Client: My target is a YkuD domain-containing protein from Sphingomonadales, and I have a 77-residue minibinder for it.

Target: MRDMVNWVSTSHDNHALPFVVIDKVNAVVLAFDGSGNLRGRAPALLGMARGDTSVLGIGQRKLATITPAERTTPAGRFQASLGRDFEQDILWIDYDAALSLHRVIKGRRVDDRAGRLASATPSDNRISYGCVNVPPGFYDDVVKPLFTGTVGIVYILPETKPLRSVFAVPGETK

Starting binder: SLRREFEDFLDDIRELLRNGEMDDSVLEMTVVRLLRFFRRGMTPEQRRAFFGAFGESRSAPDAMRRFVDIQRQFRRR

Backbone model:
Amino acid sequence: MRDMVNWVSTSHDNHALPFVVIDKVNAVVLAFDGSGNLRGRAPALLGMARGDTSVLGIGQRKLATITPAERTTPAGRFQASLGRDFEQDILWIDYDAALSLHRVIKGRRVDDRAGRLASATPSDNRISYGCVNVPPGFYDDVVKPLFTGTVGIVYILPETKPLRSVFAVPGETK
Amino acid sequence: SLRREFEDFLDDIRELLRNGEMDDSVLEMTVVRLLRFFRRGMTPEQRRAFFGAFGESRSAPDAMRRFVDIQRQFRRR
């Protein structure tokens, strides 16, 4: 996490855009303004499956055919933007893949998403088809204001591959 | 096409309902995918109807049934 944030700041890979870093190993999201100032930190819910890639065409697959093993939150660098109109409660990470960051939906608790989000155990945070779920307060007070009126960058860190296989980071392994 | 994509989406919902494979994760992704259609071909009236049905629903199966019913009504127009 810290090596990635340092690299973004020193390389200016975000091009002065707001950015988010998602640590899948720890199920944590950090959000930064375009100058690299940390604006907030929150736990997150992630895709059910551990993994760093998405099946090609996943966003056009029938939901009934998507197996638990395919329900990954992929690693990568994504240009992200808020939706329009009623979609404003969605930050699109990869629109064509139906991959987004959004608020945990309250009030229809079959699988106790609020409790999972509060868990100290990161494996409890794996439940979605791949979307990143965050606390409503973090979304409303941090993510939405940062991305209003602009695009931004979402960096999703790998959990099964070296950081350098996804990002051009000179780090502890370089 | 968009129309074919939306009909395939509704067929997916119907299949999930028939199979009893409805939980909050399925509902979540259904809503995310529905939002992709909102900017591409739905009127504000249609968007309000779907969003209202989601907010009024009491369970994942209930939400999905409401989505299918709303689309059927708009086809008749």
């Amino acid at each position: 996490m810290r090596d990635m944030v340092n690299w973004v700041s020193t390389s200016h890979d975000n091009h002065a855009l707001p950015f988010v870093v998602i640590d899948k190993v720890n199920a944590v999201v950090l959000a930064f303004d375009g100058s690299g100032n940390l604006r907030g930190r929150a736990p997150a819910l992630l895709g059910m499956a551990r993994g760093d890639t998405s099946v090609l065409g996943i966003g056009q697959r029938k939901l009934a055919t998507i197996t638990p093993a395919e329900r990954t939150t992929p690693a990568g660098r994504f240009q992200a933007s808020l939706g329009r109109d009623f979609e404003q409660d969605i930050l699109w990470i990869d629109y064509d893949a139906a991959l987004s960051l959004h608020r945990v939906i309250k009030g229809r608790r079959v699988d106790d998403r609020a409790g999972r989000l509060a868990s100290a155990t990161p494996s409890d945070n794996r439940i979605s088809y791949g979307c990143v779920n965050v606390p409503p307060g973090f979304y409303d007070d941090v993510v939405k204001p940062l991305f209003t009126g602009t695009v931004g960058i979402v960096y999703i860190l790998p959990e099964t591959k070296p950081l350098r296989s996804v990002f051009a980071v000179p780090g502890e392994t370089k | 096409s968009l129309r074919r994509e939306f009909e395939d989406f509704l067929d997916d919902i119907r299949e999930l309902l028939r199979n009893g494979e409805m939980d909050d994760s399925v509902l979540e992704m259904t809503v995310v995918r529905l939002l992709r259609f909102f900017r591409r071909g739905m009127t504000p009236e249609q968007r309000r109807a779907f969003f209202g049905a989601f907010g009024e629903s009491r369970s994942a199966p209930d939400a999905m049934r409401r989505f299918v019913d709303i689309q059927r009504q708009f086809r008749r127009r």

What is the site like?

Consultant: The target offers nonpolar side chains, including Leu63, Trp92 and Tyr129, alongside polar ones such as Asp85, His102 and Arg113. The binder's second helix lies across them, with its first and third helices adding contacts. Structures and effects on binding here are all predictions, with no experiment behind them.

Client: What does V26T/F54Y do to the binder?

Consultant: It is expected to make little difference. Binder Thr26 still rests against target Tyr129 and adds a hydrogen bond to it, while binder Tyr54 keeps phenylalanine's contacts with target Ile105 and Arg108. Neither substitution is kept.

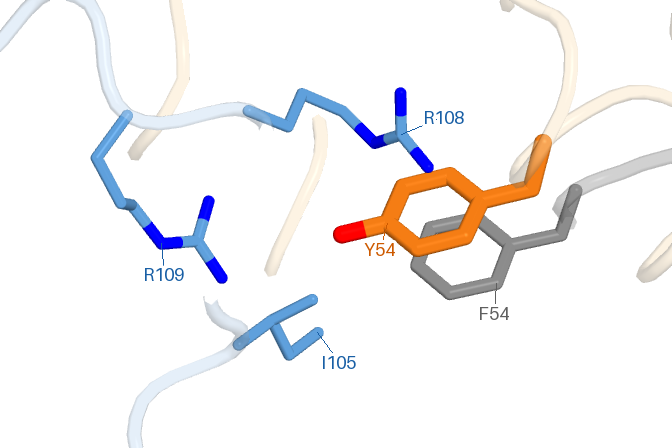
F54Y near target Ile105 and Arg108, with the old side chain gray, the new one orange and target residues blue. Dashes in these pictures mark polar contacts in a single prediction; some don't hold up in repeat predictions, and the text doesn't count them.

Client: And R33Y/E56S?

Consultant: No real change is expected, so the starting design stays. Binder Arg33 hydrogen-bonds to the target backbone at Ile58 and Arg61. Tyrosine keeps the Arg61 bond and still touches target Leu63, so it seems an adequate substitute. Binder position 56 has no lasting contact either way.

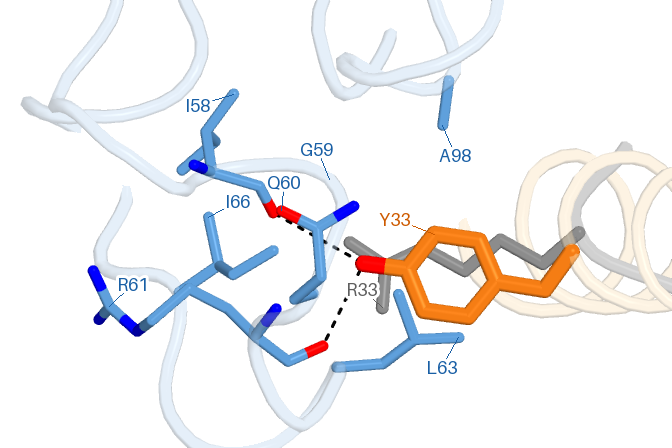
R33Y near target Ile58, Arg61 and Leu63.

Client: What about S25D/L35M?

Consultant: That is expected to hurt. Binder Asp25 forms a salt bridge with target Arg113, but gives up serine's hydrogen bond to the Ile127 backbone and its contact with Tyr129. Binder Met35 loses leucine's contact with target Glu87. The new charge pair apparently cannot cover the losses.

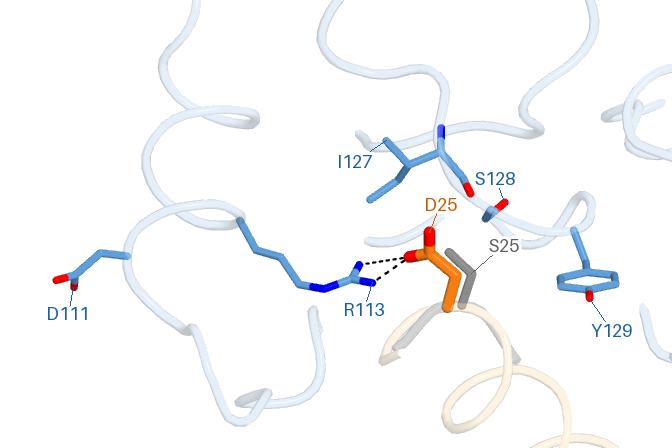
S25D near target Arg113, Ile127 and Tyr129.

Client: How does D12V/S25W fare?

Consultant: It is expected to hurt badly, and the binder cannot be placed reliably. Tryptophan may be too bulky where serine sat against target Arg113, Ile127 and Tyr129, though replacing binder Asp12, which touched target Lys62, could contribute.

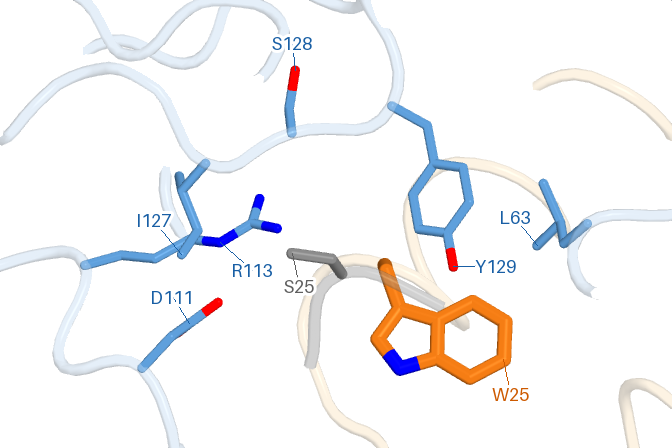
S25W near target Leu63, Arg113 and Tyr129.

Client: What happens with R39E/R48K?

Consultant: Predicted binding stays about level, and neither is kept. Binder position 39 trades a salt bridge with target Glu87 for hydrogen bonds to Trp92 and the Arg84 backbone, suggesting either charge can find partners here. Binder position 48 makes no steady contact.

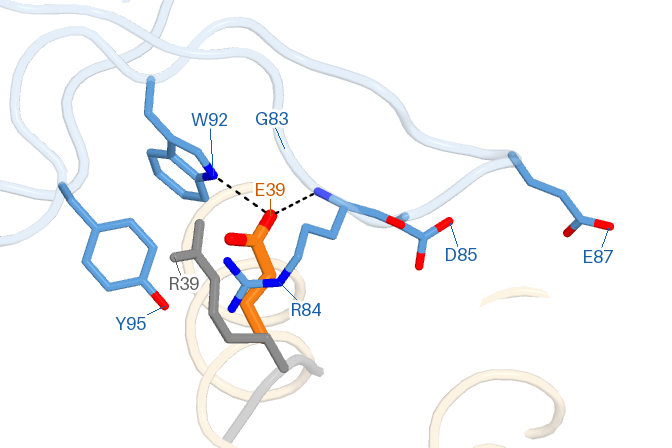
R39E near target Arg84, Glu87 and Trp92.

Client: And M29Q/F38M?

Consultant: This design is expected to hurt binding greatly and has no dependable pose. Binder Met29 lay against target Leu63 and Tyr129, which may suit a polar amide poorly. Binder Phe38 had no steady target contact, but might support the binder's fold.

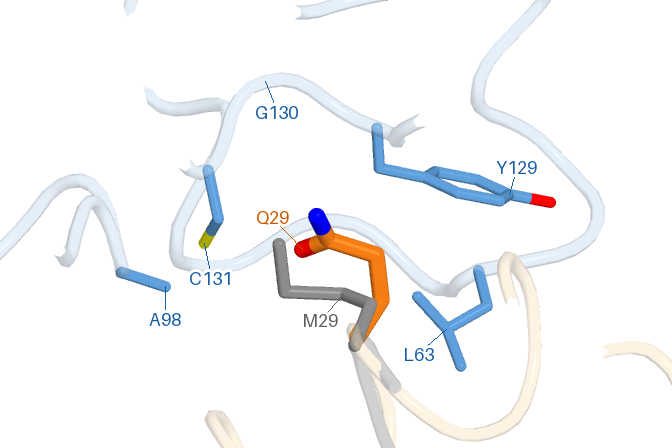
M29Q near target Leu63 and Tyr129.

Client: What does E15Q/E56R change?

Consultant: Little, in predicted binding, so it is set aside. Binder position 15 loses its contact with target Ala64, which seems dispensable, and binder Arg56 finds no regular partner.

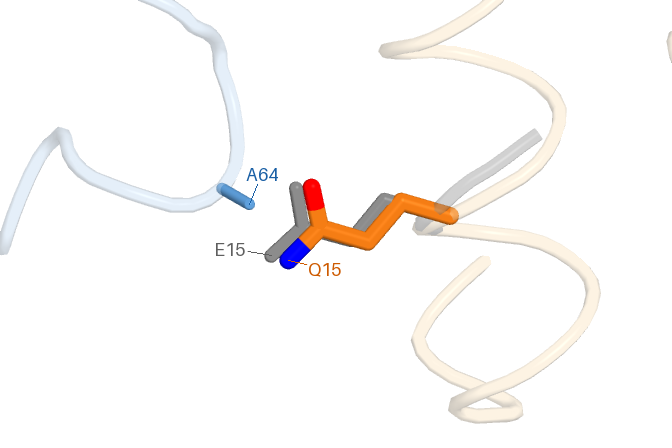
E15Q near target Ala64.

Client: How about R33Q/F38I?

Consultant: It is expected to hurt severely, leaving the binding geometry uncertain. Glutamine may not fill the space beside target Leu63 as arginine and tyrosine do. But binder Phe38 is replaced again, so the blame cannot be assigned.

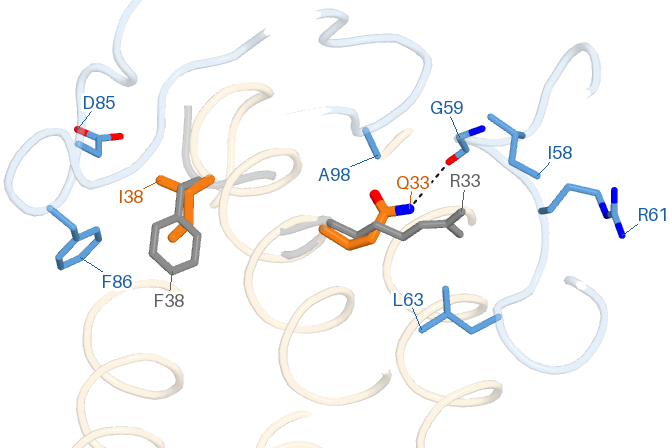
R33Q/F38I with target Arg61, Leu63 and Phe86.

Client: And E28R/R47M?

Consultant: A large loss is expected, with no trustworthy placement. Binder Glu28 hydrogen-bonded to target His102 and Asn133 and paired with Arg113, which an arginine would probably repel. Methionine at binder position 47 also cannot keep the salt bridge to target Asp85.

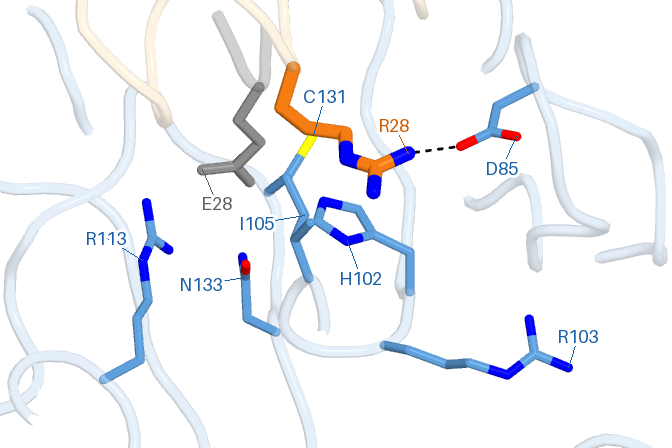
E28R near target His102, Arg113 and Asn133.

Client: What comes of R33S/L35F?

Consultant: It is expected to hurt a great deal, and no clear pose emerges. Serine is probably too short for arginine's bonds to the target backbone, while phenylalanine may crowd target Ile90 and Trp92, where leucine fitted.

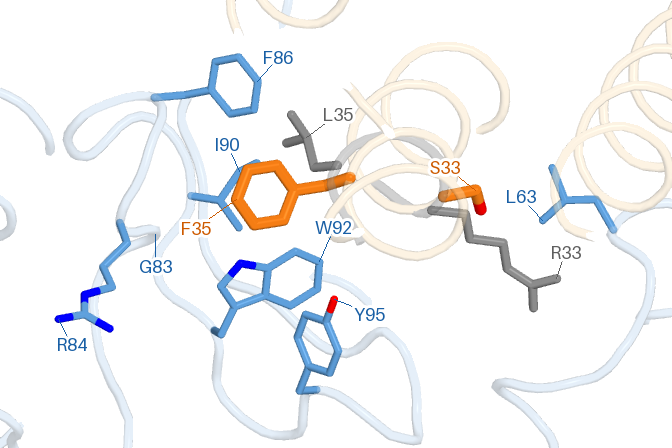
R33S/L35F with target Leu63, Ile90 and Trp92.

Client: And S25E/M29F?

Consultant: This pair is expected to hurt sharply, with the binder's position unresolved. Both original residues touched target Tyr129, so enlarging them together may overfill that region.

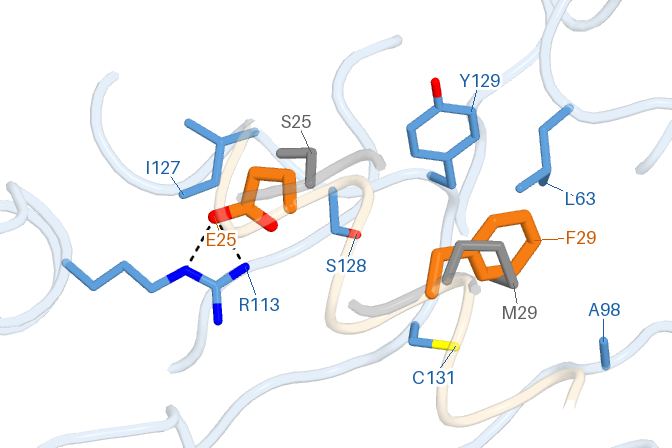
S25E/M29F near target Leu63, Arg113 and Tyr129.

Client: What about D12A/L16W, in the first helix?

Consultant: Predicted binding falls steeply, and the docking is unreliable. Binder Leu16 sat against target Leu63 and Ala64, where tryptophan may not fit. Alanine may also forfeit aspartate's contact with target Lys62.

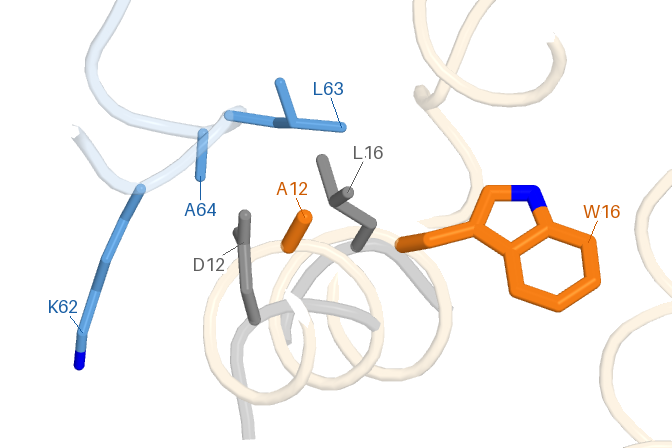
D12A/L16W laid onto the earlier design's pose, near target Lys62, Leu63 and Ala64.

Client: How does D12Q/V32T do?

Consultant: It is expected to hurt. Binder Gln12 gains a hydrogen bond to the target's Leu63 backbone, but binder Thr32 loses valine's contact with target Cys131, and hydrogen bonds disappear elsewhere. A hydroxyl may sit poorly against target Trp92 and Ala98. The starting design remains the best design so far.

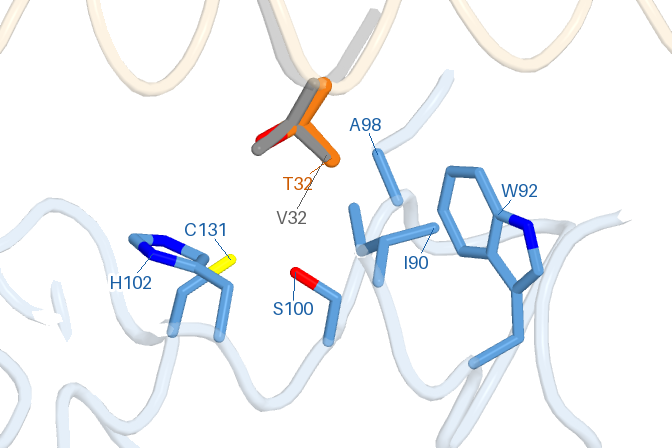
V32T near target Trp92, Ala98 and Cys131.

Client: And R47K/S59D?

Consultant: That is expected to help, and it becomes the best design so far, with both substitutions carried forward. Binder Lys47 keeps arginine's salt bridge to target Asp85 and its contact with Phe86, while Asp59, in a binder loop, has no stable target partner. The contacts do not explain the gain.

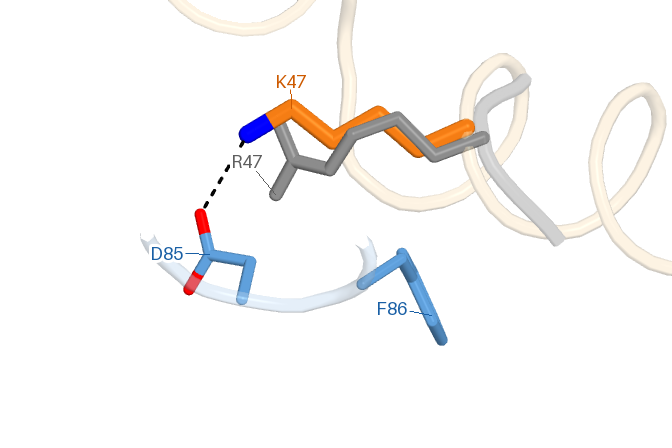
R47K near target Asp85 and Phe86.

Client: What does D24E/L27V do on that background?

Consultant: It is expected to hurt, so it is dropped. Binder Glu24 gains a salt bridge with target Arg108, but also touches the negatively charged Asp111. Binder position 27 only grazes target Arg108 before and after, leaving the cause unclear.

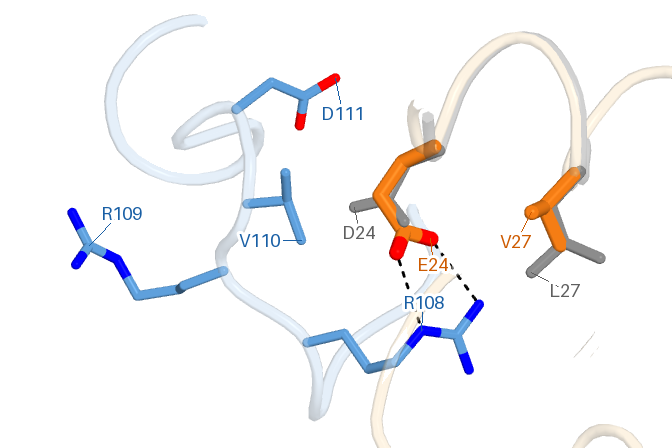
D24E/L27V near target Arg108 and Asp111.

Client: And D24S/S57D?

Consultant: This too is expected to hurt. Binder Ser24 replaces a like-charge approach to target Asp111 with a hydrogen bond, while binder Asp57 loses serine's faint contact with target Arg108. The pose shifts, separating binder Phe51 and Phe54 from target Phe86 and Ile105, which may outweigh the local relief.

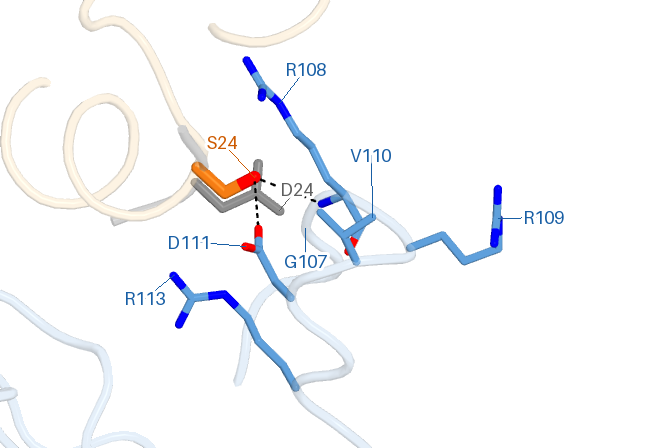
D24S near target Arg108 and Asp111.

Client: How about S25Q/L27I?

Consultant: It is expected to hurt badly. Binder Gln25 touches target Ile127, Ser128 and Tyr129, but lacks serine's hydrogen bonds to Arg113 and the Ile127 backbone. Those bonds probably matter, although binder position 27 also changes, losing its light touch on target Arg108.

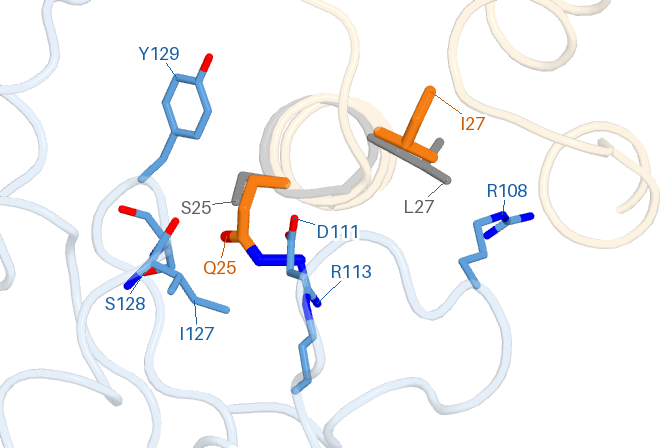
S25Q/L27I near target Arg108, Arg113 and Ile127.

Client: And F51M/G55R?

Consultant: Compared with the best design so far, it is expected to help, and both substitutions are kept. In the third helix, binder Met51 gives up phenylalanine's contact with target Phe86, and binder Arg55 merely brushes target Arg108. These contacts offer no clear reason for the improvement.

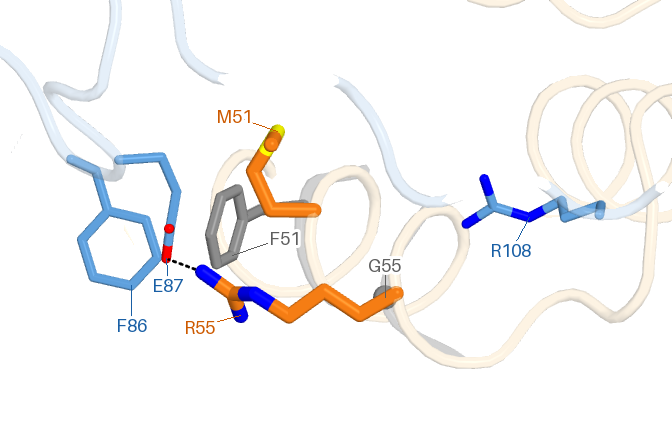
F51M/G55R with target Phe86, Glu87 and Arg108.

Client: Which design comes out best overall?

Consultant: The one carrying R47K/F51M/G55R/S59D. It is predicted to bind better than the start, with a confidently modelled interface.

Final binder: SLRREFEDFLDDIRELLRNGEMDDSVLEMTVVRLLRFFRRGMTPEQKRAFMGAFRESRDAPDAMRRFVDIQRQFRRR

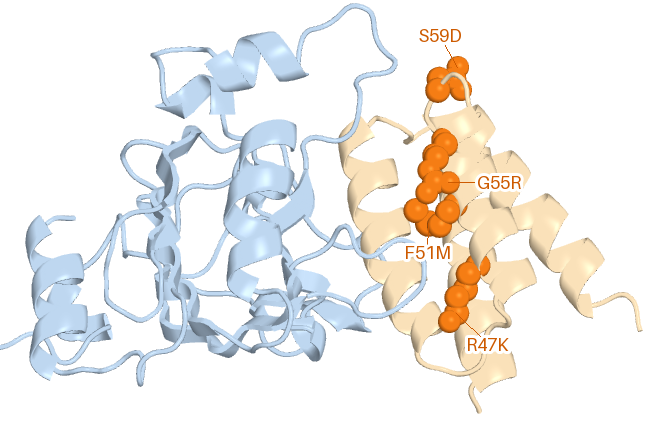
The whole final complex, with the target pale blue, the binder pale orange and side chains that differ from the start as orange spheres.

Client: So what does this target want from a binder?

Consultant: The predictions favor preserving the second helix's binding face, though paired substitutions make each position's role an inference. They favor a small hydrogen-bonding Ser25 beside target Arg113 and Ile127, and an acidic Glu28 facing target His102 and Asn133. Binder Met29, Val32 and Leu35, with Leu16 in the first helix, supply moderately sized nonpolar side chains for the surface around target Leu63, Trp92 and Tyr129.

Binder position 33 appears to need reach and hydrogen bonding, from arginine or tyrosine. Binder Arg36, never varied, bonds to the target backbone at Gly59, Tyr95 and Asp96, and a positive residue at binder position 47 pairs with target Asp85.

The predicted gains come from the third helix and the loop after it. The predictions favor avoiding extra bulk at binder positions 16, 25, 29 and 35, polar groups at 29 and 32, and charge reversal at 28, and they suggest caution in replacing binder Asp12, Asp24, Leu27 or Phe38.